The target is a bacterial papain-type cysteine protease, possibly one domain of a larger protein. The site spans several strands, their neighbouring loops and a short stretch of helix, and it mixes hydrophobic and charged side chains. The binder is a 116-residue nanobody. All structures and binding effects here are computed, and none is measured.

Target sequence: MAQHLNQMKGCLASGYPFIIGFAVYESFESKKVAETGHAPMPAHAEKMLGGHCVLVVGYDDAHQRFILRNSWGVAWGMEGYFTLPYGYLMDPNLSSDFWTIRLVAA

Starting nanobody: QVQLVESGGGLVQPGGRLRLSCAASGFTERIFIMQWYRQSPGTERELVAAIITSTGGTDYGDSVKGRFTISRDNAKTTVYLEMNSLKPEDTATYYCSARDIYKRYWGRGTQVTVSS

Numbering runs sequentially along each chain, without an antibody scheme. At the start, binder Phe32 and Ile33 in CDR1 and Ile52 in CDR2 gather around target Tyr81, while CDR3 reaches target His38, His63, Met78 and Glu79. Each step modifies the baseline, the best design so far.

Step 1 is I101L in CDR3. Binder Ile101 makes a backbone hydrogen bond to target His38 and packs against His38, Asp60, His63, Ile67 and Thr83. The interface after I101L is predicted to be far less stable. No reliable pose emerges, so contacts cannot explain why moving a methyl branch costs so much here.

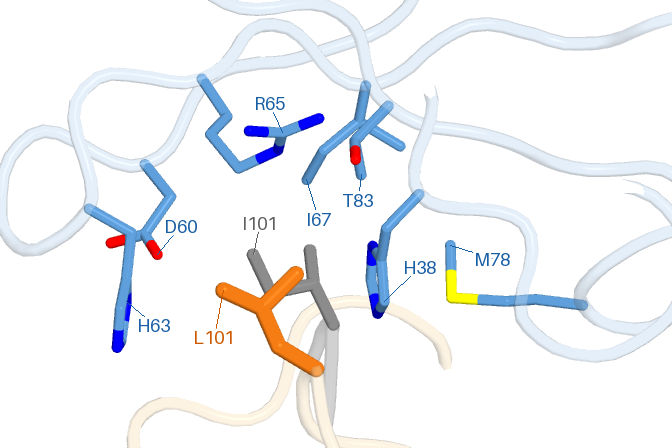
I101L with the old side chain in gray, the new one in orange and target residues, including His38, His63 and Ile67, in blue. The close-ups each come from a single predicted structure, whose polar contacts are dashed; only those that persist from model to model count as bonds in the text.

Step 2 is F32L in CDR1, where the phenyl ring rests on target Ile67, Met78 and Tyr81. On assessment, the binder is predicted to outperform the baseline, and F32L is kept. Leu32 touches target Asp60 and Ile67. Binder Ser54 moves its hydrogen bond from the backbone of target Val57 to that of Tyr59, binder Gln35 reaches target Glu79, and binder Glu29 no longer sits close to the like charge of target Asp60. The smaller side chain may let the loops settle more comfortably.

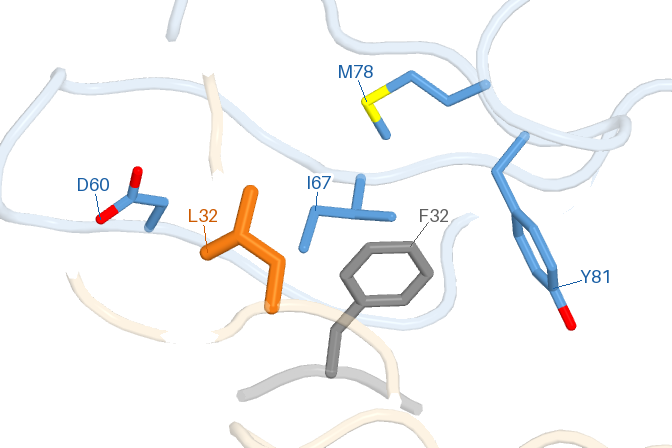
F32L beside target Asp60, Ile67, Met78 and Tyr81.

Step 3 pairs E29H with R99V. Binder Glu29 only grazes target His63, whereas Arg99 lies against target Met78 and forms a salt bridge with Glu79. Basically, the pair pushes predicted binding sharply downward. The pose is uncertain. Valine cannot make the salt bridge, which is a likely cost, though neither substitution is tested alone.

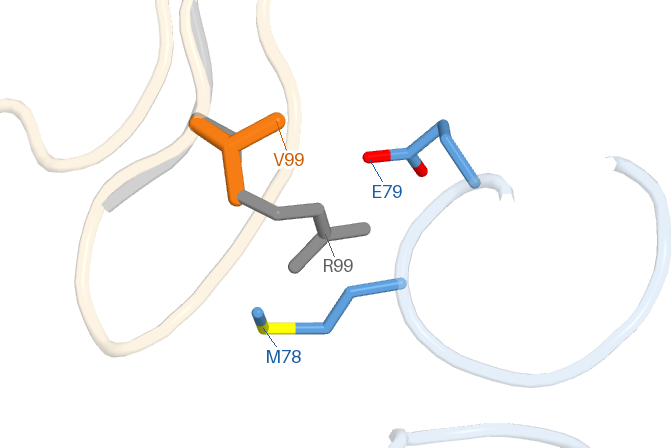
R99V overlaid on the earlier pose, with target Met78 and Glu79.

Step 4 combines T55Y and R99K. Binder Thr55 touches target Leu12 and hydrogen-bonds to the Val57 backbone, while Arg99 pairs with target Glu79. The variant is expected to show much weaker binding than the baseline. It finds no dependable placement. Tyrosine may be too long to replace a hydroxyl held close to the target backbone, and lysine keeps arginine's charge with less reach.

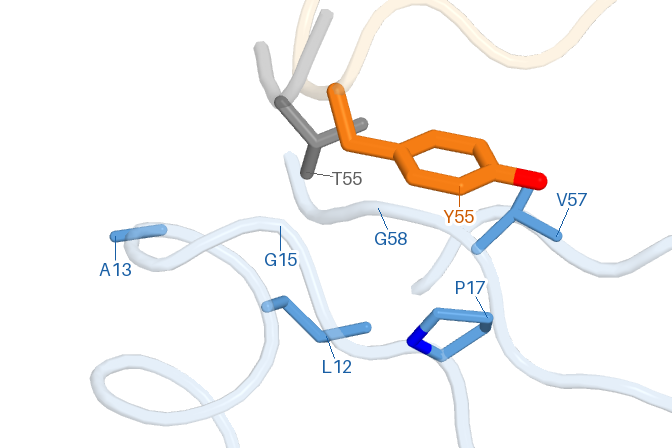
T55Y near target Leu12, Gly15, Pro17 and Val57.

Step 5 is S54E in CDR2. Binder Ser54 sits against target Tyr59 and hydrogen-bonds to its backbone. With S54E in place, predicted binding is far weaker than for the baseline. The new contacts are unresolved, but a longer, charged side chain that cannot donate a hydrogen bond probably suits this close approach poorly.

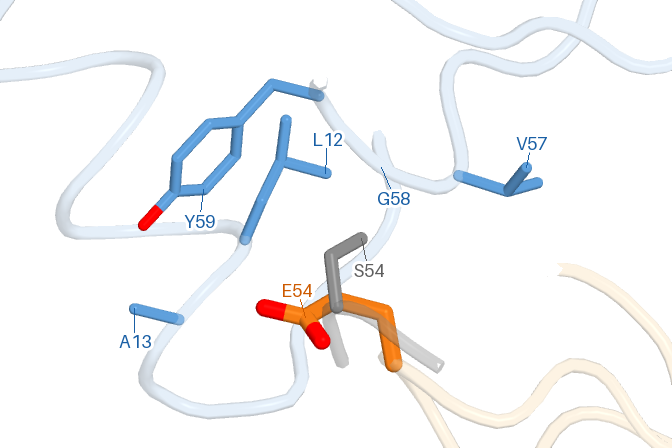
S54E near target Val57, Gly58 and Tyr59.

Step 6 brings together I33F, S54N and I101L. Binder Ile33 touches target Tyr81, Ser54 bonds to target Tyr59, and Ile101 lies on target His38 and His63. The modelled interface after these substitutions is much less stable. Yet Phe33 adds target Met78, Leu101 keeps both histidines, and Asn54 retains the hydrogen bond, losing only its packing on Tyr59. Position 54 may need a small residue, but the contacts hardly explain so large a drop.

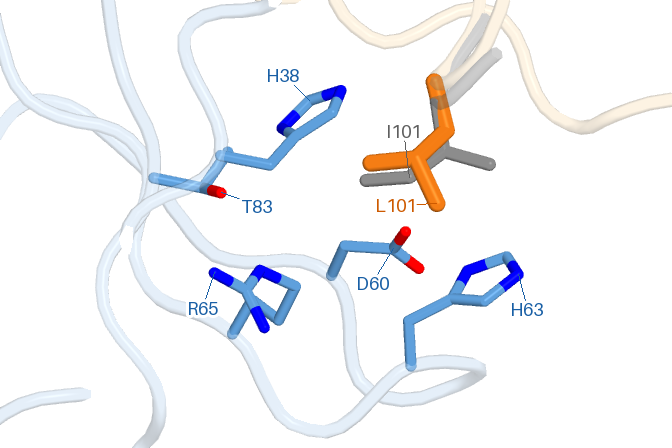
I101L among target His38, Asp60, His63 and Arg65.

Step 7 combines T55S, I101L and R104K. Binder Thr55 contacts target Leu12 and Val57, Ile101 contacts the two target histidines, and Arg104 forms a salt bridge with target Glu79. Assessed together, they give a binder predicted to outperform the baseline, and all three are kept. Ser55 and Lys104 preserve the old interactions, and Leu101 also reaches target Arg65. No single substitution can take the credit, but leucine's effect at 101 evidently depends on its surroundings.

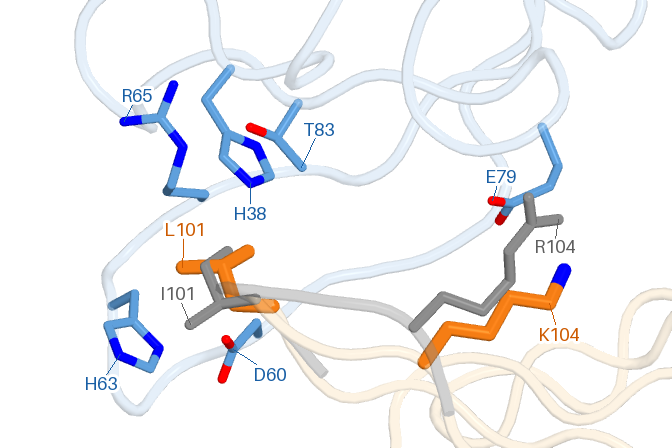
I101L and R104K with target His38, His63, Arg65 and Glu79.

Step 8 makes D59T, R99K and L101A. Binder Asp59 and Arg99 form salt bridges with target Arg69 and Glu79 respectively, and Leu101 rests on target His38, His63 and Arg65. In short, the set drives computed binding steeply downward. No convincing pose results. Removing a charge and most of a packing side chain could both hurt, and R99K may contribute.

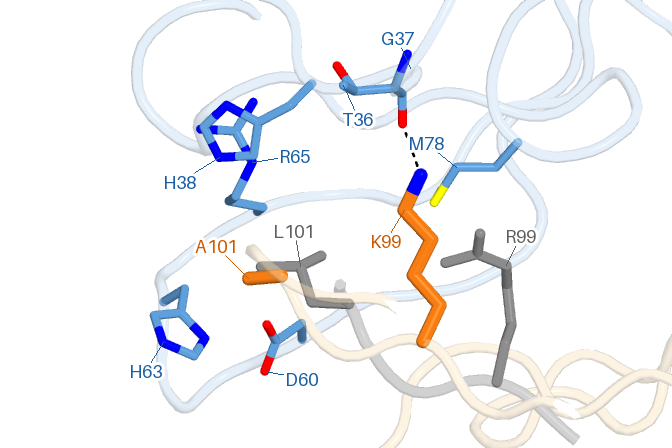
L101A and R99K with target His38, His63, Arg65 and Met78.

Step 9 tries R30T, I33F and T53P. Binder Arg30 has a salt bridge to target Asp60, Ile33 touches target Tyr81, and Thr53 has no lasting contact. This variant is expected to bind more weakly than the baseline. Thr30 hydrogen-bonds to Asp60 instead and Phe33 stays on Tyr81, but binder Ile52 loses that ring. Proline may distort CDR2 next to Ile52, although its effect is not isolated.

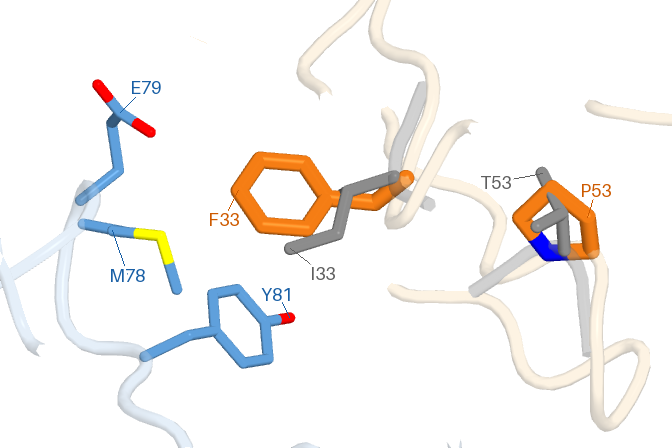
I33F and T53P with target Met78, Glu79 and Tyr81.

Step 10 pairs I33F with G57I. Binder Ile33 leans on target Tyr81, and Gly57 makes no consistent contact. With both in place, predicted binding is stronger than for the baseline, and the pair is kept. Phe33 spans target Met78 and Tyr81, while binder Ile57 covers target Gly15, Pro17 and Val57. Burying more hydrophobic surface is the likely benefit, with each substitution's share unknown.

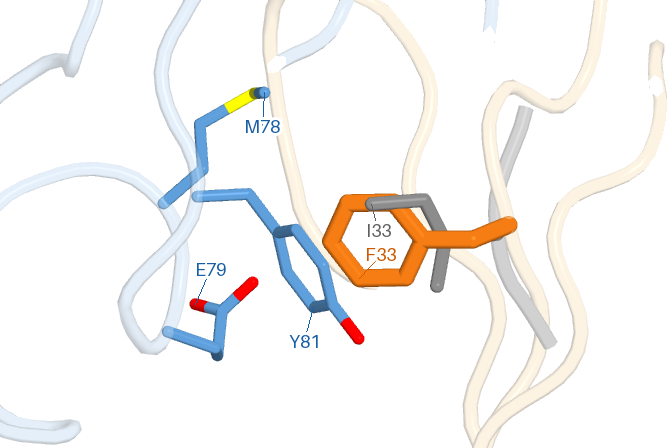
I33F beside target Met78, Glu79 and Tyr81.

Step 11 combines L32Y, I52W and D59Q. Binder Leu32 touches target Asp60, Ile67 and Met78, Ile52 touches target Val57 and Tyr81, and Asp59 pairs with target Arg69. The resulting interface is predicted to be far less stable. Its geometry is uncertain. Two larger rings may crowd the centre, and glutamine gives up the salt bridge.

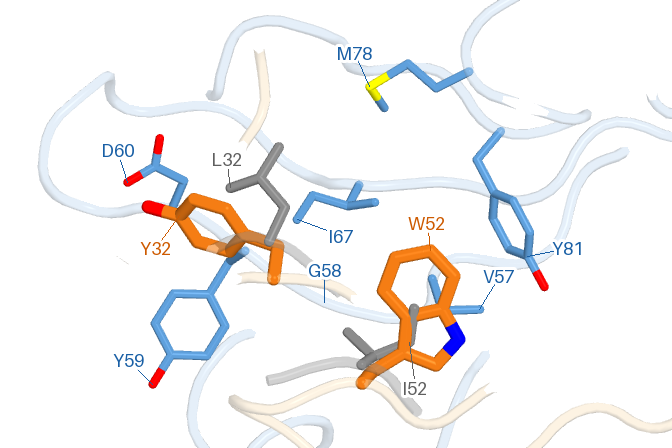
L32Y and I52W with target Val57, Ile67, Met78 and Tyr81.

Step 12 makes L32W, F33L and L101K. Binder Leu32 and Phe33 together cover target Asp60, Ile67, Met78 and Tyr81, and Leu101 lies on target His38 and His63. On assessment, the binder is predicted to underperform the baseline. Trp32 trades Asp60 for Tyr81, Leu33 loses Met78, and Lys101 brings a positive charge near target Arg65. Repulsion and reduced packing at 33 are both plausible costs.

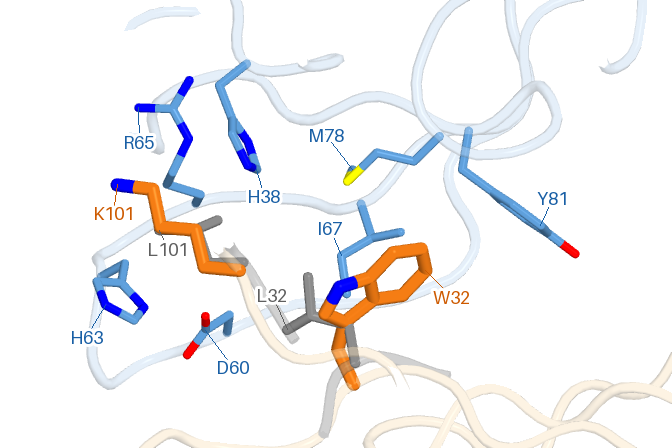
L101K and L32W with target His38, Arg65, Ile67 and Tyr81.

Step 13 tries I52F, T58H and K104Y. Binder Ile52 sits on target Val57 and Tyr81, Thr58 has no stable partner, and Lys104 pairs with target Glu79. Basically, these push predicted binding far downward. Without a trustworthy pose, crowding at 52 and loss of the salt bridge at 104 remain inferences.

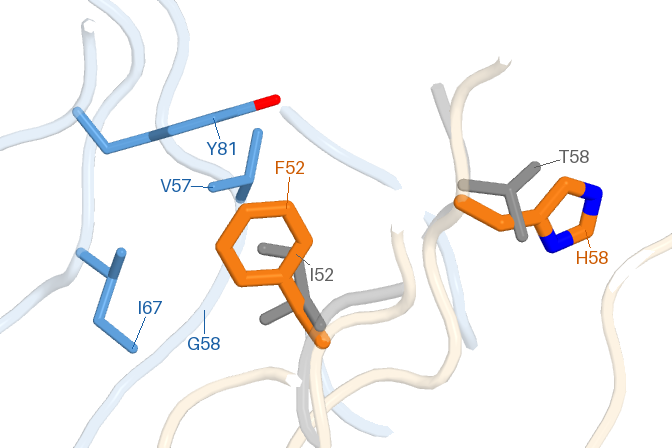
I52F and T58H with target Val57, Gly58, Ile67 and Tyr81.

Step 14 is I52N alone, changing the binder side chain that meets target Val57 and Tyr81. The variant is expected to show much weaker binding than the baseline. Asn52 only brushes target Val57, Gly58 and Ile67, and binder Phe33 shifts from target Met78 to Ile67. Asparagine is not much smaller than isoleucine, so this patch probably needs a nonpolar partner.

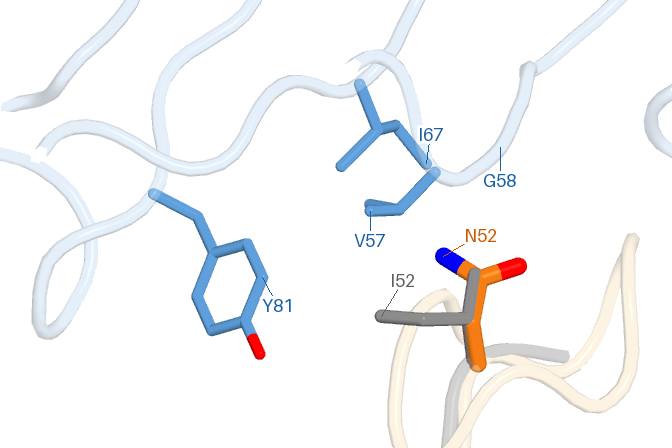
I52N beside target Val57, Gly58, Ile67 and Tyr81.

Step 15 pairs R30T with D100E. Binder Arg30 now only skims target Asp60 and Asp61, and Asp100 scarcely reaches target Met78. With the pair in place, modelled binding is stronger than for the baseline, and both are kept. Thr30 grazes target Asp60 and Ala62, and Glu100 has no persistent contact. Elsewhere, binder Gln35, Leu101 and Tyr102 gain packing on target Glu79, Arg65 and His38 respectively, while Tyr102 loses a hydrogen bond to target His63. The benefit may be indirect, since the new side chains' own contacts do not explain it.

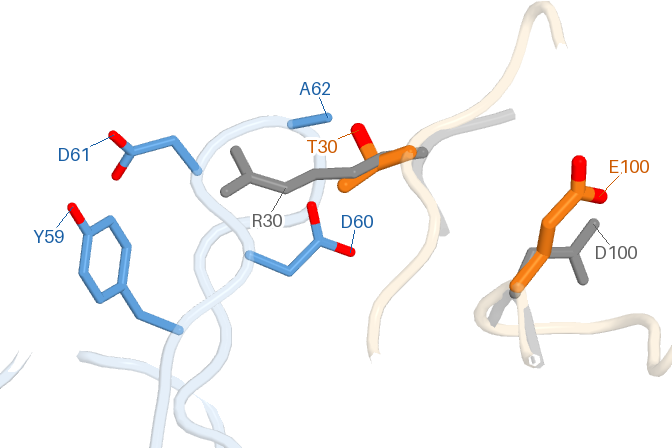
R30T and D100E with target Tyr59, Asp60, Asp61 and Ala62.

Step 16 is L101T. Binder Leu101 lies against target His38, His63 and Arg65, with its backbone bonded to His38. The interface after L101T is predicted to be about as stable as before, so leucine stays. Thr101 keeps the backbone bond and both histidines, loses Arg65, and hydrogen-bonds to target Asp60 and His63. The polar contacts seem to offset the lost packing.

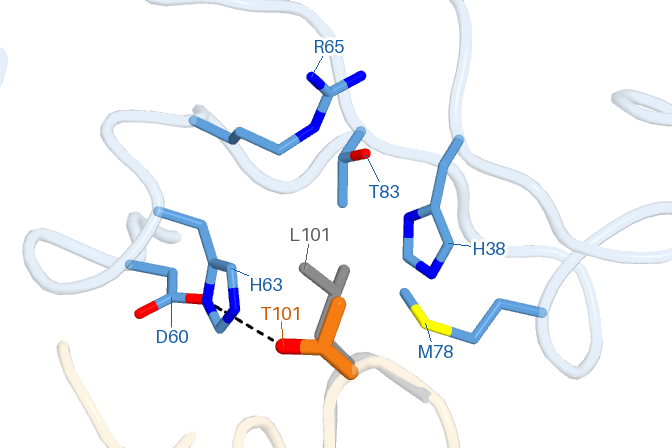
L101T among target His38, Asp60, His63 and Arg65.

Step 17 combines I52Y and Y102L. Binder Ile52 contacts target Val57 and Tyr81, and Tyr102 rests on target His38. Assessed with both, the binder is predicted to fall far short of the baseline. Tyr52 keeps both partners and adds a hydrogen bond to Tyr81, but Leu102 hardly reaches His38. Binder Phe33, Gln35 and Asp59 also lose packing, suggesting that the larger residue at 52, the missing ring at 102, or both, loosen the wider interface.

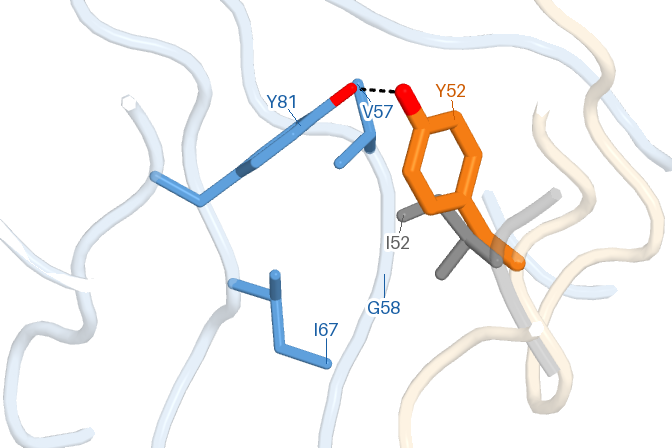
I52Y beside target Val57, Gly58, Ile67 and Tyr81.

Step 18 pairs I52V with L101F. Binder Ile52 touches target Val57 and Tyr81, and Leu101 touches target His38, His63 and Arg65. The pair moves predicted binding essentially nowhere, and the baseline stands. Val52 holds only Val57, Phe101 keeps leucine's contacts, and binder Tyr102 leaves His38. Both substitutions may be tolerated, or their effects may cancel.

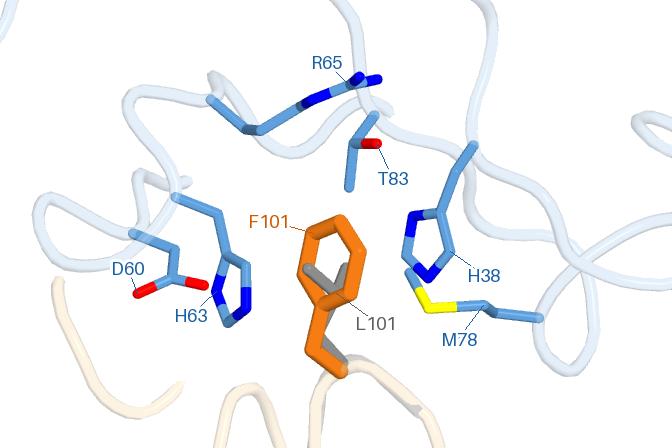
L101F among target His38, Asp60, His63 and Arg65.

The best design is the baseline from step 15, carrying R30T, F32L, I33F, T55S, G57I, D100E, I101L and R104K. Its interface is modelled with confidence, and it is predicted to bind far better than the starting nanobody.

Final sequence: QVQLVESGGGLVQPGGRLRLSCAASGFTETILFMQWYRQSPGTERELVAAIITSSGITDYGDSVKGRFTISRDNAKTTVYLEMNSLKPEDTATYYCSARELYKKYWGRGTQVTVSS

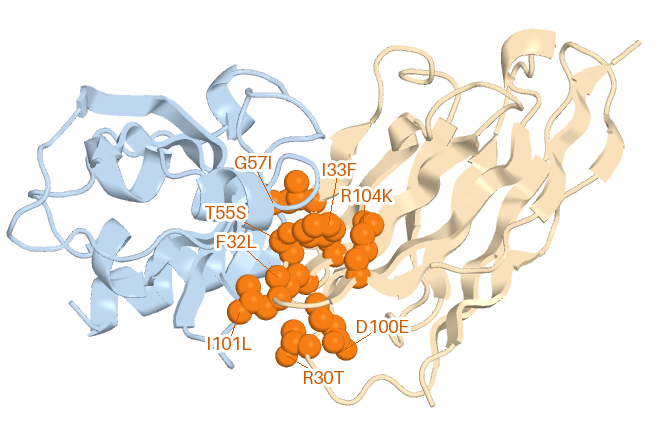
The whole final complex, with the target in pale blue, the binder in pale orange and side chains that differ from the start as orange spheres.

The predictions favor a closely fitted hydrophobic centre over target Val57, Ile67, Met78 and Tyr81, supplied by binder Leu32, Phe33 and Ile52. Leucine at 32 is the only gain shown in isolation. Position 52 appears to want a branched aliphatic residue: asparagine fares badly, as does every combination with an aromatic ring there. Binder Ile57, adopted together with Phe33, extends the packing toward target Pro17.

Around that centre, the predictions favor small hydroxyl side chains at binder 54 and 55 for bonding to the target backbone. They also favor complementary charges, with binder Asp59 facing target Arg69, and binder Arg99 and Lys104 facing target Glu79, though this evidence comes from combined substitutions. Binder 101 bonds to target His38 through its backbone and, in the later designs, accepts leucine, threonine or, alongside Val52, phenylalanine. Binder Tyr102 adds a ring against the same histidine. The changes to avoid are longer side chains at 54 or 55, polar or bulky ones at 52, removal of the salt bridges, and probably a positive charge at 101 beside target Arg65.